# Side-chain replacements in a nanobody modelled against an archaeal NifU domain

Target, an archaeal NIF system FeS cluster assembly protein containing a NifU N-terminal domain: MKTDSIYKEELMDIYSEKLNFGKLKNKTNSGTLKNPGCEDEFTLELDIKKGKINDAKFHGTGCVISTVSVSVLTEKIKGMDLENAKKLTKKDLDHLLGIEIIPTRIKCELLSLEILKRIK

Starting binder, a nanobody (VHH) of 119 residues: QVKLQESGGGLVQPGGSLRLSCASSVPVSSILSTGWYRQAPGKQRELVAGISRSGILHYADSVKGRFTISRDDAKNTVFLQMNSLTTEDTAVYYCNAFASSGGRIKLYWGQGTQVTVSS

Structure prediction before any mutation:
Amino acid sequence: MKTDSIYKEELMDIYSEKLNFGKLKNKTNSGTLKNPGCEDEFTLELDIKKGKINDAKFHGTGCVISTVSVSVLTEKIKGMDLENAKKLTKKDLDHLLGIEIIPTRIKCELLSLEILKRIK
Amino acid sequence: QVKLQESGGGLVQPGGSLRLSCASSVPVSSILSTGWYRQAPGKQRELVAGISRSGILHYADSVKGRFTISRDDAKNTVFLQMNSLTTEDTAVYYCNAFASSGGRIKLYWGQGTQVTVSS
Repeated sequence: MKTDSIYKEELMDIYSEKLNFGKLKNKTNSGTLKNPGCEDEFTLELDIKKGKINDAKFHGTGCVISTVSVSVLTEKIKGMDLENAKKLTKKDLDHLLGIEIIPTRIKCELLSLEILKRIK
Repeated sequence: QVKLQESGGGLVQPGGSLRLSCASSVPVSSILSTGWYRQAPGKQRELVAGISRSGILHYADSVKGRFTISRDDAKNTVFLQMNSLTTEDTAVYYCNAFASSGGRIKLYWGQGTQVTVSS
């Protein structure tokens, strides 16, 4: 509970901005995944042109950690080759989030990366 | 608008040291996360070292024990001390920041500074 409060303080700027939340006008690819055992469910939408991610947005519901993780992932992958974007790791997310996610929240954090890896 | 200016790159012999600097147009203590990436010819850009607003550090395995990231809040500057350099460290080094500007959080990049390790 104290750990969750600390995460909220570090992440609230990202969360309150609703960074990249929404639907793409020119979506070409998407993926949806739900975390087992919790309420997190997100759809990641990509506008891919010649293997490069031109734009990215997401929508769905989840906890603060899963939501901000998808937010920062969508910002990071803009301009990347899709294949290189799928190689991003937990360390990349932790750096962007500015924190190290505790073990009990790792599934919330990694949902974003799992969605991305499943997009064809 | 967040502006990042790298300096300190150059040519150095193997085993040598360099110190990179990244000057920020905003207080570095207010940036959510900042750090250094590098890109060698023909390779993808990779995270080298990062430091969060709260002081949490991240290092790539290939640089642990040789590189040290630090932050000087009074100078609004992030540093990368690079020791025991090898030819495999040759790359353009980019400073980045994840920060708010104009009410929107974005990922900002510097222009890059060349580091060349050659005998």

## The site

In the starting model, the binder covered a largely helical surface of the target. CDR3 lay against the target's hydrophobic Ile14, Leu19 and Val72 and the charged residues around them, including Glu17, Glu75 and Lys76. The target's His95 was enclosed by the binder's Ser33, Tyr37, Leu47 and His58, while CDR2 ran along the target's Gly98 and Ile99. Salt bridges joined binder Arg53 to target Asp13 and binder Asp61 to target Lys91.

All structures and binding outcomes here were computed, not measured. Residues are numbered sequentially along each chain, without an antibody numbering scheme. Each trial made one replacement in the binder and was compared with the best design so far.

## CDR2 and CDR3 across the site

Trial 1 made the replacement Phe98→Tyr in CDR3, where the phenylalanine had rested against the target's Ile14, Leu19, Val72 and Glu75. The modelled interface was plausibly less stable afterwards, and the starting design was kept. The variant could not be placed with confidence. The added hydroxyl may have been hard to accommodate on this mostly nonpolar patch.

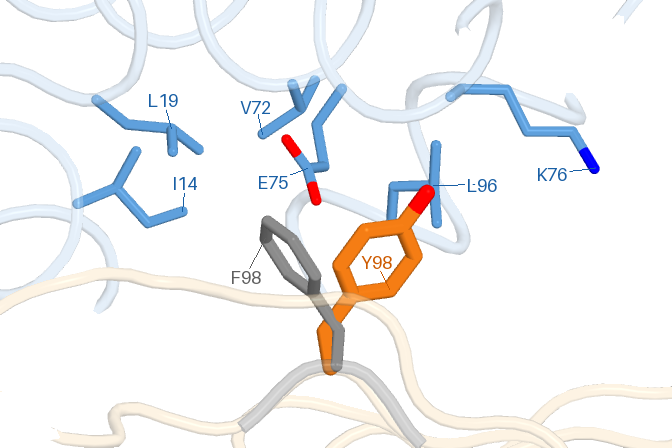
Phe98→Tyr laid onto the earlier pose near target Ile14, Leu19, Val72 and Glu75, with the old side chain gray, the new one orange and target residues blue. Throughout, dashed lines are the polar contacts of just the one model drawn; the description keeps to bonds found in a majority of the models.

Trial 2 introduced Arg53→His in CDR2, at the arginine that had formed a salt bridge with the target's Asp13. Under this replacement, predicted binding was worse, and Arg53 stayed. No reliable binding arrangement emerged. Histidine is shorter and mostly uncharged at neutral pH, so it probably could not sustain the ion pair.

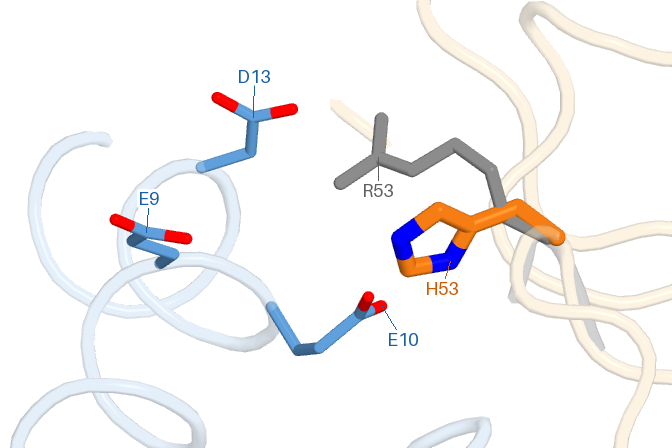
Arg53→His laid onto the earlier pose near target Glu9, Glu10 and Asp13.

Trial 3 examined Ile56→Gly, removing a CDR2 side chain that had leaned on the target's Ile99. In predicted binding, the advantage went to the best design so far. The variant's position on the target was uncertain. Glycine likely forfeited the hydrophobic contact and may also have loosened the loop.

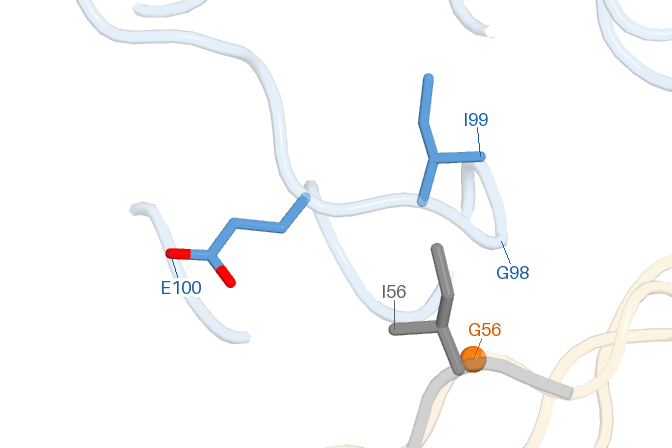
Ile56→Gly near target Gly98, Ile99 and Glu100.

Trial 4 made the replacement Ile105→Leu in CDR3, where the isoleucine had touched the target's Asp13, Ile14 and Glu17. Predicted affinity improved, and the replacement was carried forward. The leucine lay against target Glu17. Binder Phe98 exchanged its contact with target Ile14 for one with Leu96, and binder Leu107 reached target Glu75. Moving the side-chain branch away from the backbone may have let CDR3 settle more comfortably, although the contacts alone did not establish why it helped.

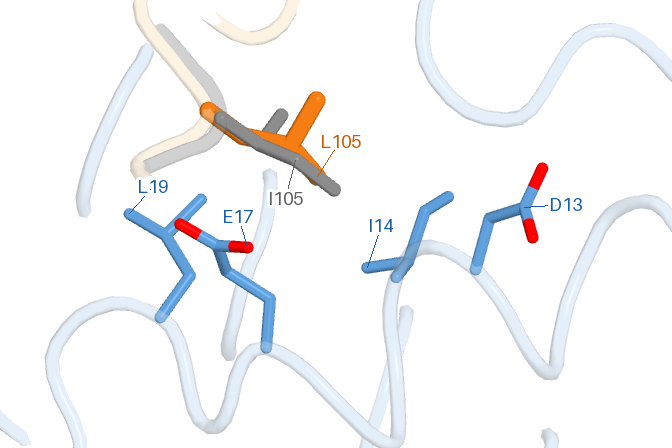
Ile105→Leu near target Asp13, Ile14, Glu17 and Leu19.

Trial 5 introduced Ser54→Arg in CDR2, where the serine had only grazed the target's Glu10 and Gly98. Binding was expected to increase, and this variant became the best design so far. The arginine lay along target Glu10 and formed a salt bridge with it. Its length and positive charge apparently engaged a carboxylate that serine had left largely unused.

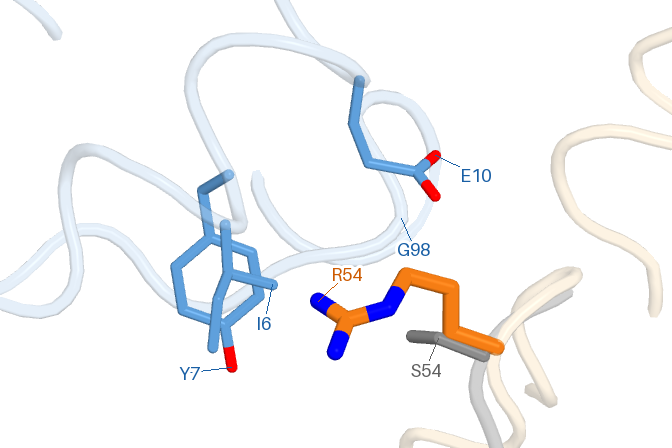
Ser54→Arg near target Ile6, Tyr7, Glu10 and Gly98.

## CDR3 beside the target's Val72 to Lys78

Trial 6 reversed a charge with Arg104→Asp. The arginine had sat close to the target's Lys78, which is also positive. The modelled interface was plausibly much less stable, and Arg104 was retained. The aspartate did form a salt bridge, but with target Lys76 and in a different binding pose. A negative charge near the target's Glu17 and Glu75 may have disfavored the original arrangement, outweighing any relief of repulsion from Lys78.

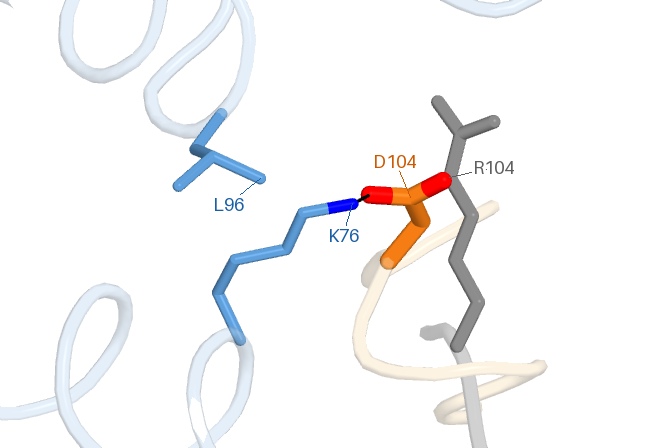
Arg104→Asp near target Lys76 and Leu96, with the old binder laid onto the new pose.

Trial 7 examined Phe98→Val, at a ring that by then contacted the target's Leu19, Val72 and Leu96. Predicted binding was essentially unaffected, and the replacement was not adopted. The valine touched target His95 and Leu96. Binder Leu32 gained contacts with target Leu97 and Gly98, and binder Asn96 gained a hydrogen bond to target His95. Meanwhile, the binder lost the hydrogen bond from Ser52 to target Gly98, the salt bridge from Arg53 to target Asp13, and the packing of Arg54 on target Glu10. These shifts seemed to cancel. Taken with the tyrosine result, they suggested that nonpolar character mattered more here than an aromatic ring.

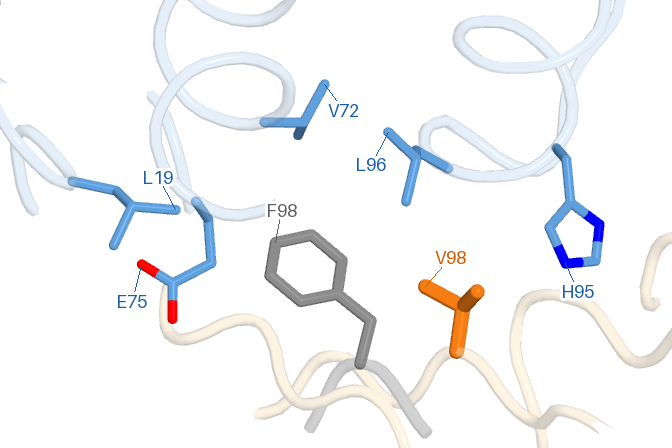
Phe98→Val near target Leu19, Val72, His95 and Leu96.

## CDR2 beside the target's His95 and Ile99

Trial 8 introduced Ile56→Phe at the binder's contact with target Ile99. The comparison of predicted binding was a tie, so Ile56 stayed. The phenylalanine preserved that contact and reached target Ile6, while binder Asn96 hydrogen-bonded to target His95. Considered alongside glycine, this implied that a hydrophobic side chain was useful but that extra bulk added little.

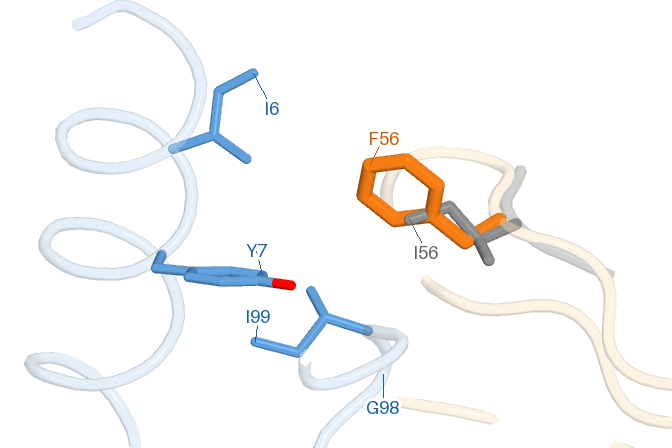
Ile56→Phe near target Ile6, Tyr7, Gly98 and Ile99.

Trial 9 made the replacement Gly50→Tyr, at a CDR2 position that had been in faint contact with the target's His95. Predicted affinity declined sharply, and the glycine was kept. The variant had no dependable placement. With several binder residues already surrounding target His95, there was probably no room for a side chain here.

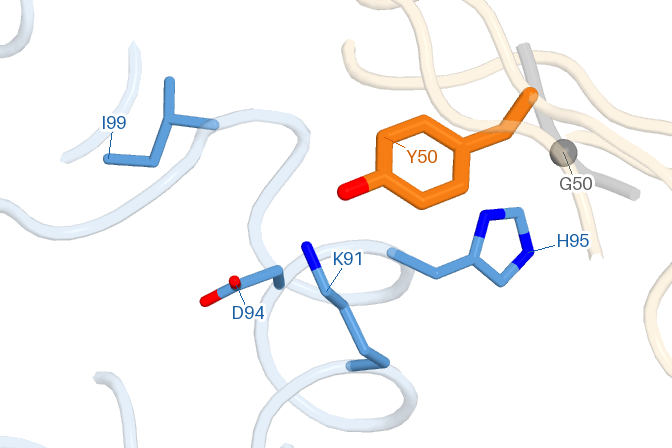
Gly50→Tyr near target Lys91, Asp94, His95 and Ile99.

Trial 10 examined Ile51→Ser at the next position, which had also only brushed the target's His95. Binding was expected to decrease, and the replacement was dropped. The serine remained just as marginal to the interface, but binder His58 lost its packing against target His95. Isoleucine at this position commonly faces the nanobody's core, so the effect may have come from weaker support of CDR2.

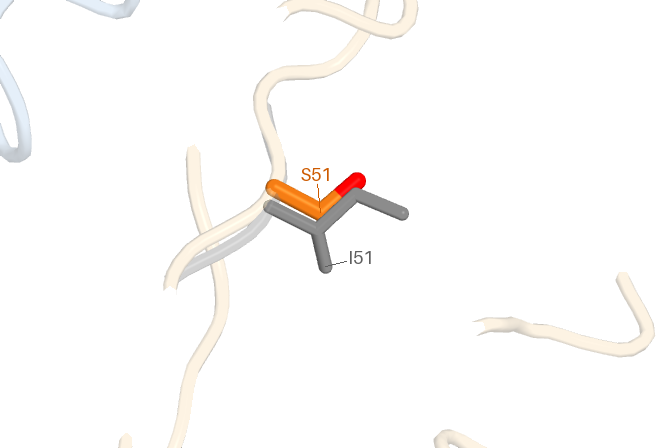
Ile51→Ser, with no target residue close enough to be drawn.

## CDR3 around the target's Glu17

Trial 11 introduced Leu105→Asp. In the best design so far, the leucine had rested on the target's Ile14 and Glu17. The modelled interface was plausibly far less stable, and Leu105 was retained. No convincing complex was obtained. Aspartate would both remove a nonpolar contact and bring a negative charge toward the target's Asp13 and Glu17, which likely explained why it fared so differently from leucine and isoleucine.

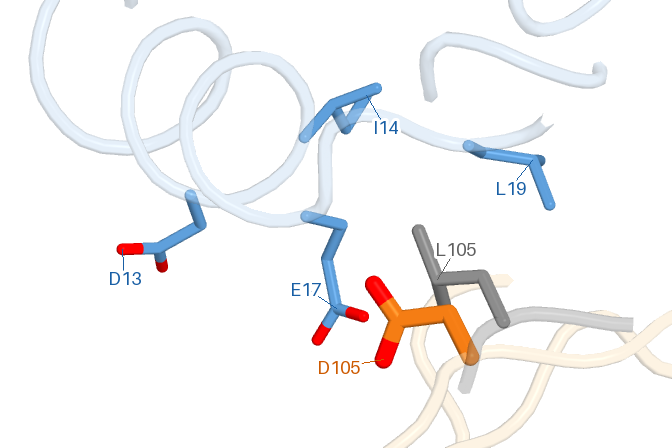
Leu105→Asp laid onto the earlier pose near target Asp13, Ile14, Glu17 and Leu19.

Trial 12 made the replacement Arg104→Gln, at the arginine lying near the like charge of target Lys78. Under this replacement, predicted binding was about the same, and Arg104 stayed. The glutamine made only glancing contact with target Glu17. In this design a long, neutral, polar side chain thus seemed acceptable where aspartate had not been, and removing the nearby like charge brought no evident benefit.

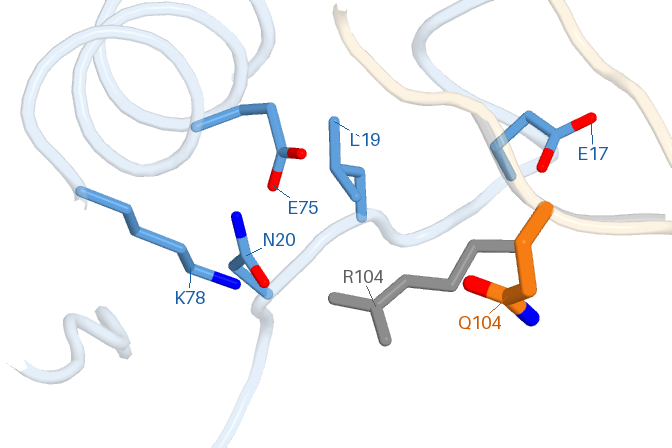
Arg104→Gln near target Glu17, Asn20, Glu75 and Lys78.

Trial 13 examined Ser100→Asp, where the serine had scarcely touched the target's Glu17. Predicted binding gave a large advantage to the best design so far, which was kept. The variant's binding mode was unresolved. Repulsion from target Glu17 was a likely cause, though a disturbance of the CDR3 loop could also have contributed.

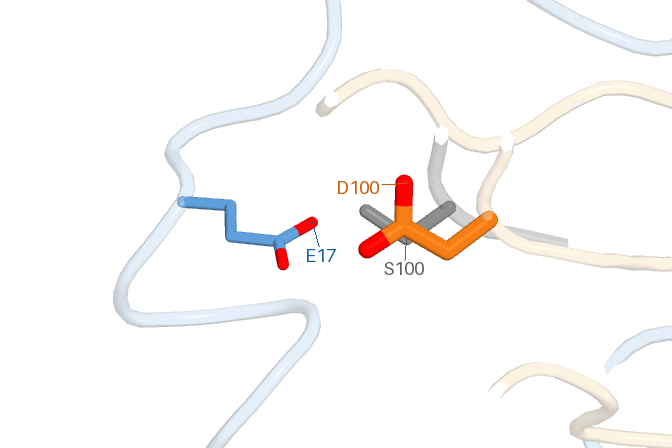
Ser100→Asp near target Glu17.

## CDR1 and CDR2 along the target's Ile14 and His95 to Gly98

Trial 14 introduced Leu32→Arg in CDR1, where the leucine had packed against the target's Ile14. Predicted affinity improved, and the replacement was carried forward. The arginine kept that contact, formed a salt bridge with target Asp13, and hydrogen-bonded to the backbone of target Glu10 and Leu97. Its aliphatic stem apparently stood in for leucine while its charged tip reached polar partners.

CDR3 shifted as well. Binder Arg104 gained a salt bridge with target Glu75, binder Leu105 moved its packing from target Glu17 to Leu19, and binder Phe98 lost contact with Leu19. Some of the benefit may have come from this rearrangement.

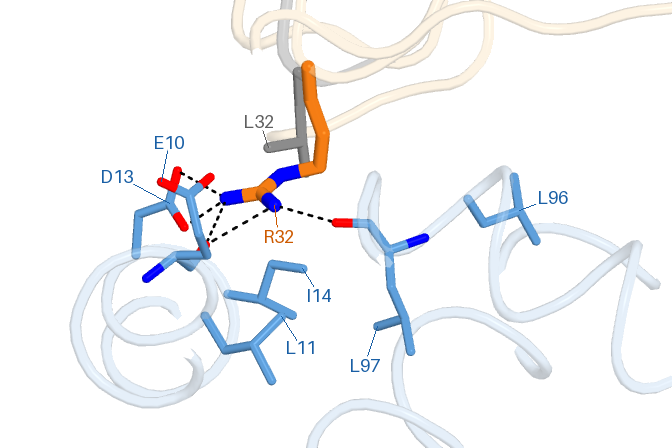
Leu32→Arg near target Glu10, Asp13, Ile14 and Leu97.

Trial 15 made the replacement Gly50→Val, again at the glycine that lightly touched target His95. Binding was expected to decrease greatly, and Gly50 stayed. The model did not settle on a trustworthy pose. Since valine, like tyrosine, was poorly tolerated, even a modest side chain probably crowded the space around target His95.

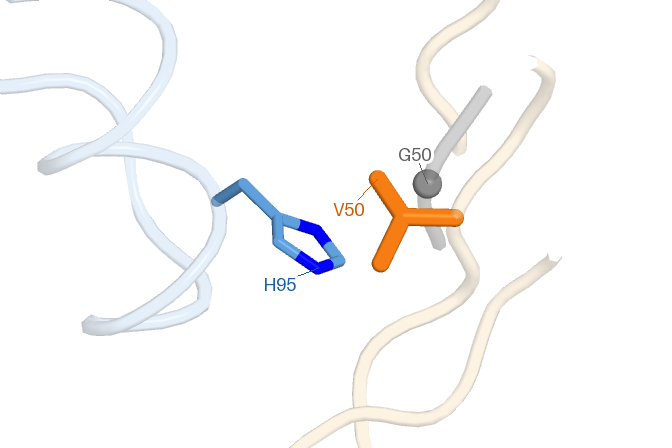
Gly50→Val near target His95.

Trial 16 examined Ser52→Arg. The serine had nestled against the target's Gly98 and hydrogen-bonded to its backbone. The modelled interface was plausibly much less stable, and the serine was retained. The variant could not be positioned reliably. Arginine was likely too large for so close an approach to the target's main chain, and it removed the serine hydroxyl.

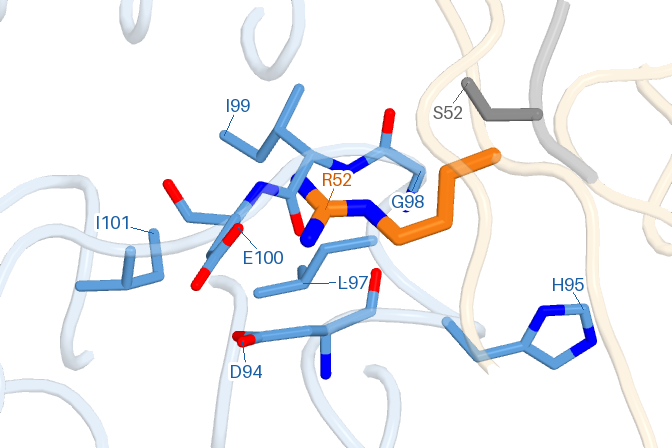
Ser52→Arg laid onto the earlier pose near target His95, Leu97, Gly98 and Ile99.

## CDR3 beside the target's Asn20 and Glu75

Trial 17 introduced Gly103→Thr, where the glycine had only skimmed the target's Glu17. Predicted binding was essentially unaffected, and the replacement was not adopted. The threonine had no consistent contact with the target, and binder Arg104 lost a hydrogen bond to target Asn20. The position probably faced solvent, and that hydrogen bond appeared dispensable.

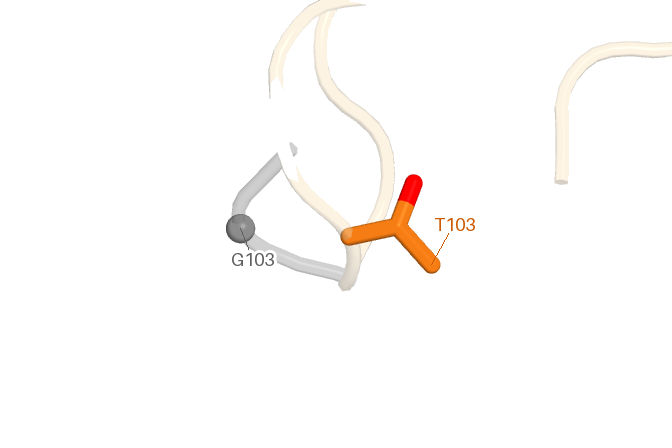
Gly103→Thr, with no target residue close enough to be drawn.

Trial 18 made the replacement Lys106→Gln, at a lysine in slight contact with the target's Glu75. In predicted binding, the best design so far held a large advantage and was kept. The glutamine touched target Glu75 just as lightly, and the hydrogen bond from binder Arg104 to target Asn20 disappeared. That loss had been tolerated in trial 17, so the contacts did not explain the decline. Longer-range attraction between the lysine and acidic target residues may have mattered.

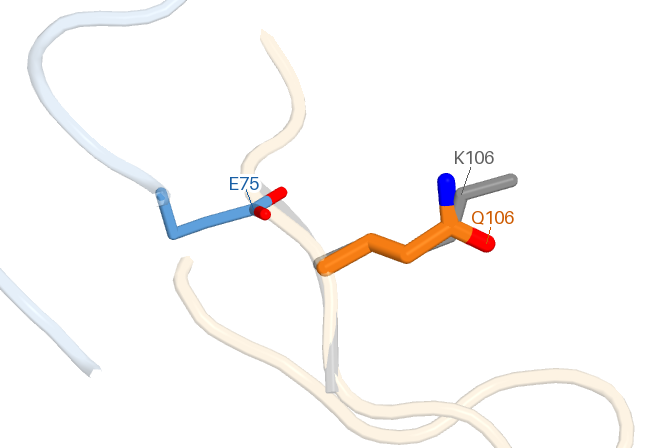
Lys106→Gln near target Glu75.

Trial 19 examined Arg104→Val. The arginine, still near target Lys78, now had a hydrogen bond to target Asn20 and a salt bridge with Glu75. Predicted affinity declined steeply, and Arg104 stayed. No confident model of the complex resulted. Valine could make neither polar interaction, and its branching may have strained the loop. Glutamine had been tolerated, although before Leu32→Arg, so the position seemed to suit long polar side chains without demonstrably requiring a positive charge.

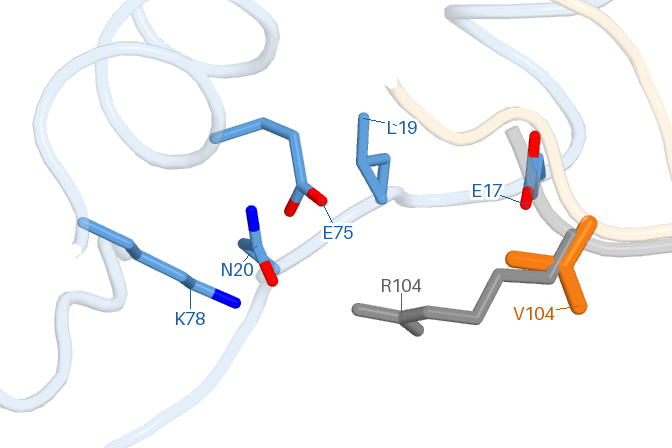
Arg104→Val laid onto the earlier pose near target Asn20, Glu75 and Lys78.

## The resulting interface

The best design overall came from trial 14 and combined Ile105→Leu, Ser54→Arg and Leu32→Arg. It was predicted to bind far better than the starting design, with a confidently modelled interface.

Final binder: QVKLQESGGGLVQPGGSLRLSCASSVPVSSIRSTGWYRQAPGKQRELVAGISRRGILHYADSVKGRFTISRDDAKNTVFLQMNSLTTEDTAVYYCNAFASSGGRLKLYWGQGTQVTVSS

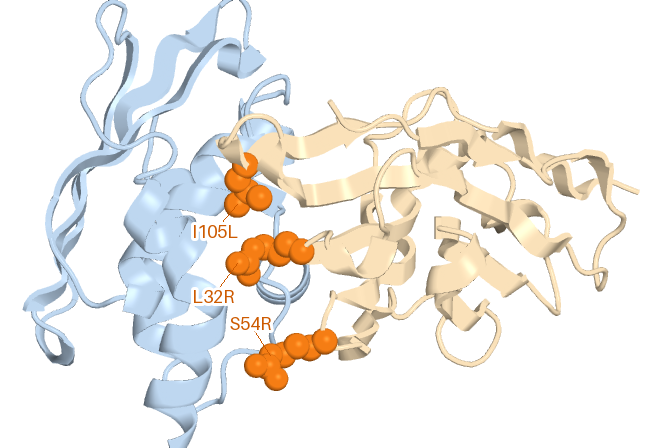
The whole final complex, with the target pale blue, the binder pale orange and the side chains that differ from the start shown as orange spheres.

The predictions favored long, positive side chains facing the target's Glu10 and Asp13, supplied by the binder's Arg32, Arg53 and Arg54. They favored nonpolar residues at binder positions 56, 98 and 105, against the target's Ile99, Val72, Leu96 and Leu19. Positions 56 and 98 allowed some variation in size, while leucine was preferred at 105. Near the target's Glu75, the models favored keeping binder Lys106 and a long polar residue at 104.

Around the target's His95 and Gly98, the predictions favored a close fit, with the binder's small Gly50 and Ser52 and the apparent support of Ile51. The binder's Ser33, Tyr37, Leu47 and His58 also held target His95, and its Asp61 paired with target Lys91, but these were never varied. The predictions weighed most heavily against bulk at binder positions 50 and 52, aspartate at 100, 104 or 105, valine at 104, and glutamine in place of Lys106.